Client: What is the starting design, and how does it sit?

Consultant: It is an 82-residue minibinder against a coiled coil domain-containing protein from Halomonadaceae. Every structure and binding effect here is a model prediction, not an experimental finding.

Target: MNKRDDFIERMKANLEAWNAEIDILAAKAREAGDEARVKYHDDIERLKQRRDETRELLEELQQTSEAAWGTLRQGLEESWERLRKAFADASSHFK

Starting design: MSSEERLEEVLERAAERDPDIRRFLDEFRRLIAEAPSEEERRRLRRIARALSGLIALAMRLSDDPEAQEIAREIERVVDRMR

Modelled complex:
Amino acid sequence: MNKRDDFIERMKANLEAWNAEIDILAAKAREAGDEARVKYHDDIERLKQRRDETRELLEELQQTSEAAWGTLRQGLEESWERLRKAFADASSHFK
Amino acid sequence: MSSEERLEEVLERAAERDPDIRRFLDEFRRLIAEAPSEEERRRLRRIARALSGLIALAMRLSDDPEAQEIAREIERVVDRMR
């Protein structure tokens, strides 16, 4: 199996996990009260927007030159991990 | 005039505070300069825009008000480029 294809499939699975995390954050904000829901509304809509943009990005990554591929893969992995940590930290505020 | 130049300027301010963003910006400058075709350069710019959006969202979700303000600037530029 192609290493590029393996990475793309793994990232698609990460996007599906992201859908679940967005739903969890929205539910936590609603349970914390209407003020929290309104306060985080823009952040949740931004998550959905970036999810859609990332789906498109994966198709772009399949078309990049081999010379750029390694750097772009690392960049996406780092950006994803940074977002995942920020999201987990933000979610902890609703405990 | 160029939205790409505006994005780079905002990312430079973020990079002054964050070595990961410094690496991102420097690597994309190199990739675009070394791209084998104009088609590849355009693709790299679209990818950089998308990754900048992810970085901005991570900054927006942080507890740091200054990072949140820079994130909003990145988002404004990225959204204009769509």
């Amino acid at each position: 199996m192609n290493k590029r294809d393996d990475f793309i499939e793994r990232m698609k699975a990460n996007l599906e996990a992201w859908n679940a995390e967005i739903d969890i954050l929205a539910a936590k904000a609603r349970e914390a009260g209407d003020e929290a829901r309104v306060k985080y509304h823009d952040d949740i809509e931004r998550l959905k927007q970036r999810r859609d943009e990332t789906r498109e990005l994966l198709e772009e990554l399949q078309q990049t030159s081999e010379a750029a591929w390694g750097t772009l893969r690392q960049g996406l992995e780092e950006s994803w991990e940074r977002l995942r940590k920020a999201f987990a930290d933000a979610s902890s505020h609703f405990k | 005039m160029s939205s790409e130049e505006r994005l780079e300027e905002v990312l430079e301010r973020a990079a002054e505070r964050d070595p990961d963003i410094r690496r991102f910006l420097d690597e994309f400058r190199r990739l675009i300069a070394e791209a084998p075709s104009e088609e590849e350069r355009r693709r790299l710019r679209r990818i950089a825009r998308a990754l900048s959006g992810l970085i901005a969202l991570a900054m927006r979700l942080s507890d740091d008000p200054e990072a949140q303000e820079i994130a909003r600037e990145i988002e404004r530029v990225v959204d204009r480029m769509r």

The binder's helix 3 lays I47, L51, L54 and L57 along a hydrophobic strip that includes target L57, L76, W18 and L83. Helix 2 reaches target T71, E78 and R82, while helix 4 forms salt bridges with target R46 and R50.

Client: What about L to M at position 31, L to Q at 54 and A to E at 58?

Consultant: Predicted affinity falls sharply. Binder M31 keeps the leucine's contacts, and E58 trades target L83 for a salt bridge to target R82. Binder Q54 gains hydrogen bonds but leaves target W18. Polar groups may suit this greasy strip poorly, though no swap is isolated.

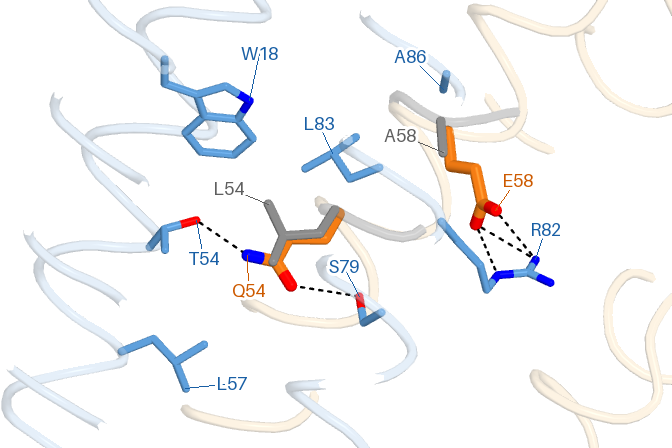
L to Q at 54 and A to E at 58 near target W18, S79 and R82, with old side chains gray, new ones orange and target residues blue. Here and below, any dashes link polar atoms that lie close in one sampled model; the text follows the consensus of the predictions, so the two can differ.

Client: And E to V at position 75?

Consultant: Predicted affinity falls steeply. The glutamate bridges to target R46 and R50, whereas valine only grazes them, probably leaving their positive charges poorly compensated.

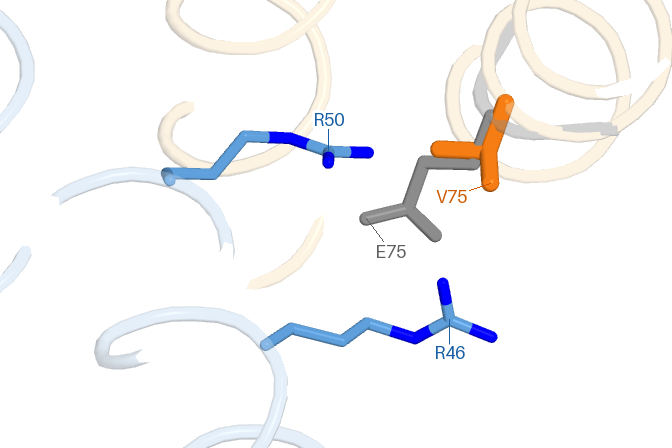
E to V at 75 beside target R46 and R50.

Client: I to V at position 21?

Consultant: Predicted affinity rises, making this the working design. Isoleucine only brushes target R82 and valine has no lasting target contact, so the contacts don't explain the gain.

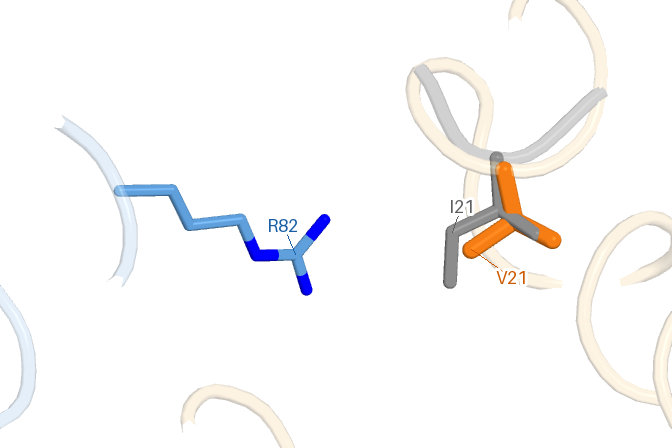
I to V at 21 near target R82.

Client: D to M at position 18, R to F at 60 and D to V at 79?

Consultant: There is a large fall in predicted affinity. Binder M18 and F60 still touch target R82 and R46 respectively, but V79 leaves the interface. Salt bridges disappear at every swapped position: to target R82, to D42 and D43, and to R46 and R50. Their combined loss is the likely cost.

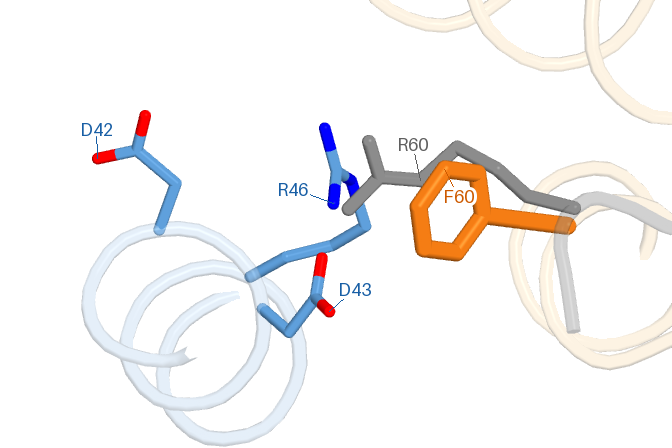
R to F at 60 beside target D42, D43 and R46.

Client: D to W at position 20, A to Y at 58 and L to I at 61?

Consultant: Predicted affinity falls. Binder W20 gives up a salt bridge to target R82 to lie across G75, E78 and R82, and Y58 keeps alanine's partners. Binder I61 retains target A86 but loses D43 and F87. Added bulk or altered branching may disturb the fit.

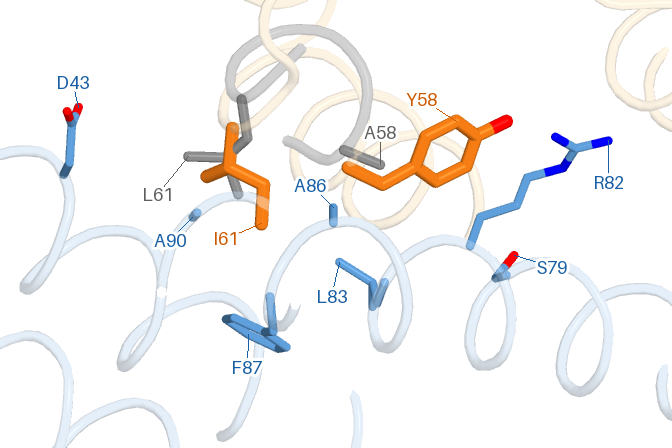
L to I at 61 and A to Y at 58 near target R82, L83, A86 and F87.

Client: A to P at position 50?

Consultant: Predicted affinity falls a long way. Proline keeps alanine's contact with target L57 and adds E53, but it cannot donate a backbone hydrogen bond and probably strains the binder's helix 3.

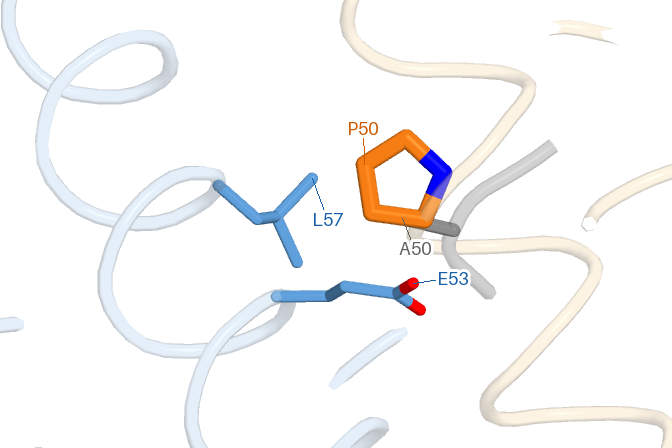
A to P at 50 beside target E53 and L57.

Client: E to R at position 40, A to V at 50 and L to K at 57?

Consultant: Predicted affinity falls heavily, with no reliable binding arrangement. Binder E40 previously hydrogen-bonds to target S65, A50 touches target L57, and binder L57 nestles against target R46, L47 and L83. Lysine would bring positive charge to that arginine and those leucines, a plausible but unisolated cause.

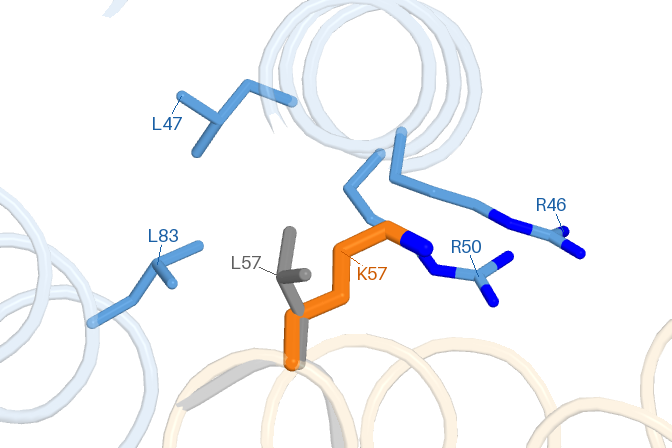
L to K at 57, overlaid on the earlier design's pose, near target R46, L47, R50 and L83.

Client: D to L at position 20?

Consultant: Predicted affinity holds about level, so the working design stays. Leucine rests against target E78 and R82, perhaps making up for aspartate's salt bridge to R82.

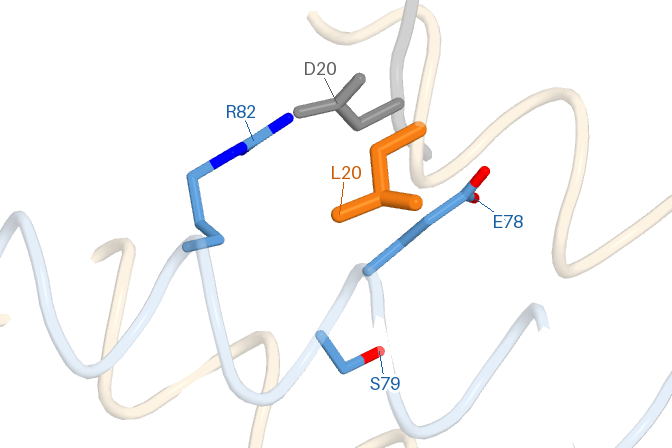
D to L at 20 beside target E78 and R82.

Client: D to L at position 20, with A to L at 50 and A to G at 56?

Consultant: Predicted affinity rises, and all three swaps enter the working design. Binder L20 makes the same trade as before, and position 56 stays off the target. Binder L50 extends alanine's contact with target L57 to E53 and E56. That wider coverage may help, but it isn't separated from the other swaps.

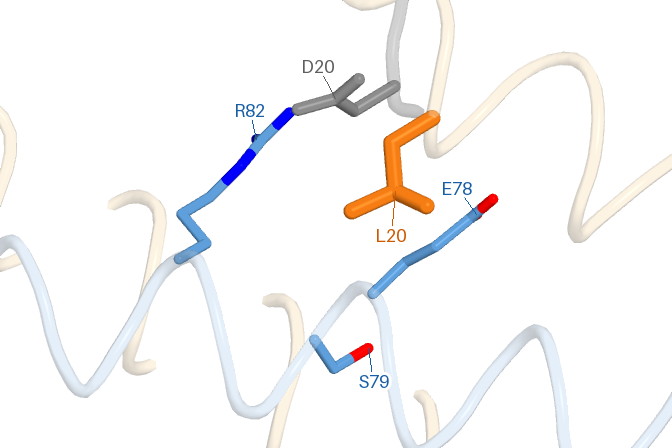
D to L at 20 near target E78, S79 and R82.

Client: E to Q at position 75?

Consultant: Predicted affinity falls. Glutamine touches target R46 and replaces the salt bridge to target R50 with a hydrogen bond. Since it nearly matches glutamate's shape, this result and valine's suggest that the negative charge matters.

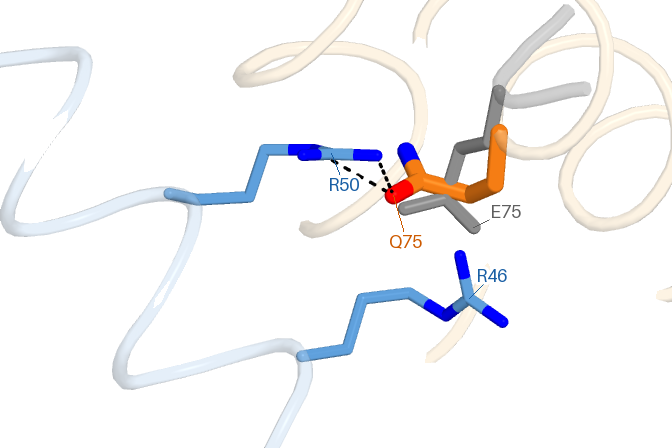
E to Q at 75 beside target R46 and R50.

Client: M to S at position 1, E to Q at 27 and A to F at 48?

Consultant: Predicted affinity hardly moves, and none is kept. Binder Q27 leans on target T71 as glutamate does, while positions 1 and 48 have no lasting target contact before or after.

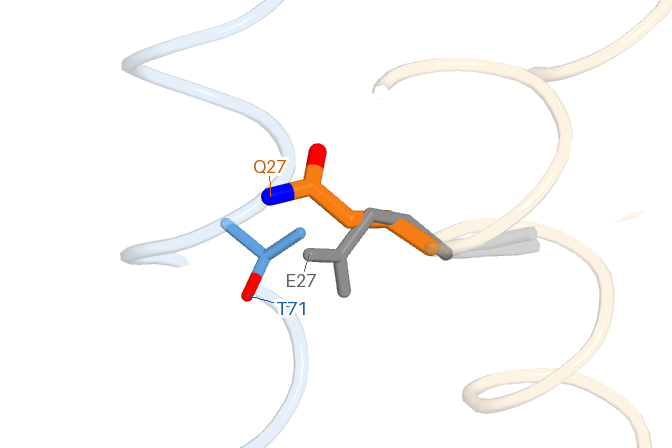
E to Q at 27 beside target T71.

Client: A to F at position 48 alone?

Consultant: The working design stands, with predicted affinity essentially unchanged. Neither side chain engages the target, so the ring apparently adds no useful surface.

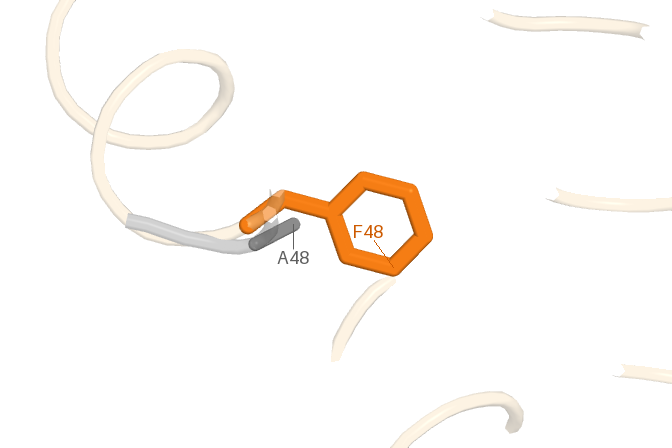
A to F at 48, with no target residue close enough to draw.

Client: F to A at position 28, S to A at 52 and R to S at 60?

Consultant: Predicted affinity rises, and this becomes the working design. Binder position 28 gives up target L72, which binder L51 now reaches, and position 52 stays off the target. At binder position 60, a hydrogen bond to target R46 replaces a close approach of positive charges. Less repulsion and resettled packing could both contribute.

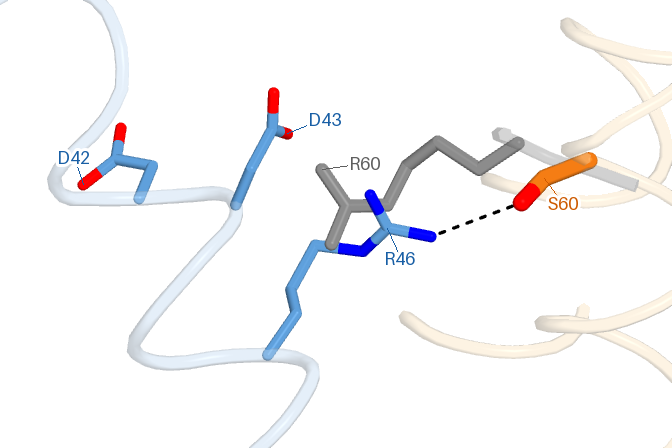
R to S at 60 near target D42, D43 and R46.

Client: E to S at position 27?

Consultant: Predicted affinity stays much the same, so the swap isn't kept. Serine only skims target T71, suggesting glutamate's fuller contact contributes little.

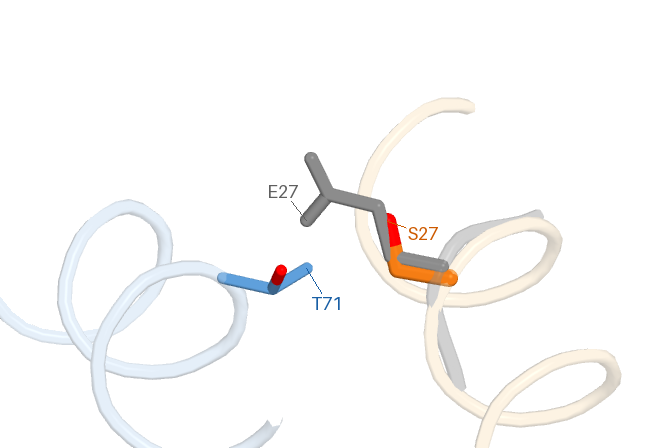
E to S at 27 beside target T71.

Client: L to A at position 20, R to V at 46 and D to L at 79?

Consultant: Predicted affinity falls drastically, and no dependable placement emerges. The swaps remove binder L20's cover over target G75, E78 and R82, binder R46's salt bridge to target E60, and binder D79's to target R50. Any of these losses could matter.

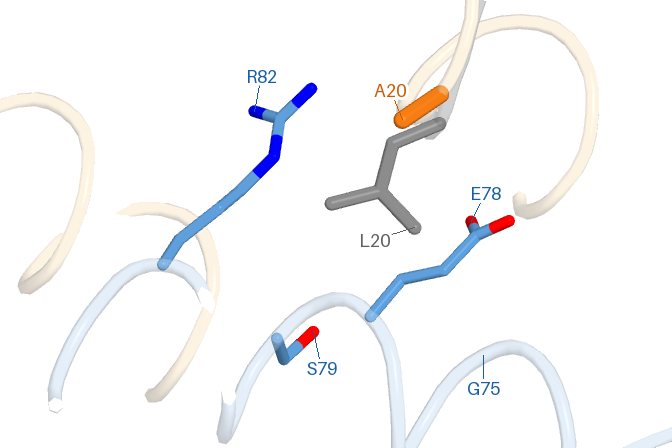
L to A at 20 near target G75, E78 and R82.

Client: R to H at position 23, R to F at 30 and R to V at 43?

Consultant: A steep fall in predicted affinity comes with an uncertain binding arrangement. Binder R30 only grazes target T71, but binder R23 and R43 bridge to target E78 and E60, so losing those pairs may be responsible.

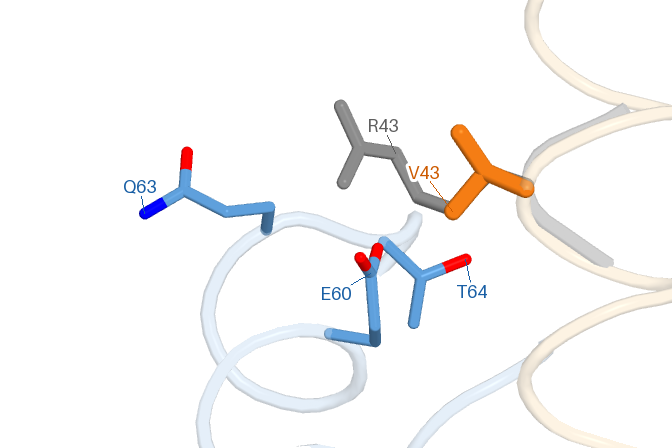
R to V at 43, overlaid on the earlier design's pose, near target E60, Q63 and T64.

Client: Which design is best overall?

Consultant: The one carrying L20, V21, A28, L50, A52, G56 and S60. Its predicted affinity rises far above the start's, and its interface is modelled confidently.

Final design: MSSEERLEEVLERAAERDPLVRRFLDEARRLIAEAPSEEERRRLRRIARLLAGLIGLAMSLSDDPEAQEIAREIERVVDRMR

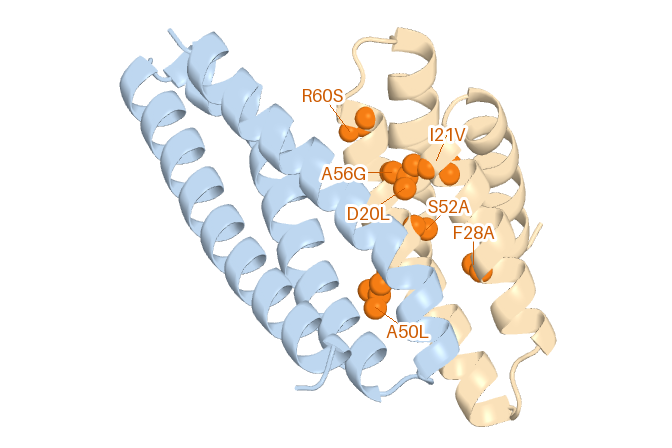
The whole final complex, target pale blue and binder pale orange, with side chains that differ from the start as orange spheres.

Client: What does this target want from a binder?

Consultant: The predictions favor hydrophobic side chains at binder positions 31, 47, 50, 51, 54, 57 and 61, covering the strip around target W18, L47, L57, L72, L76 and L83. Complementary charges surround it. The clearest case is binder E75 facing target R46 and R50. Grouped swaps also support binder D79 by target R50, binder D18 by target R82, binder R23 by target E78, and binder R43 and R46 by target E60.

Leucine suits binder position 20 and serine suits 60 in the combinations kept, while 27 and 48 appear tolerant. The predictions argue against proline in helix 3, neutralizing position 75, removing several salt bridges together and, less certainly, polar side chains at 54 or 57.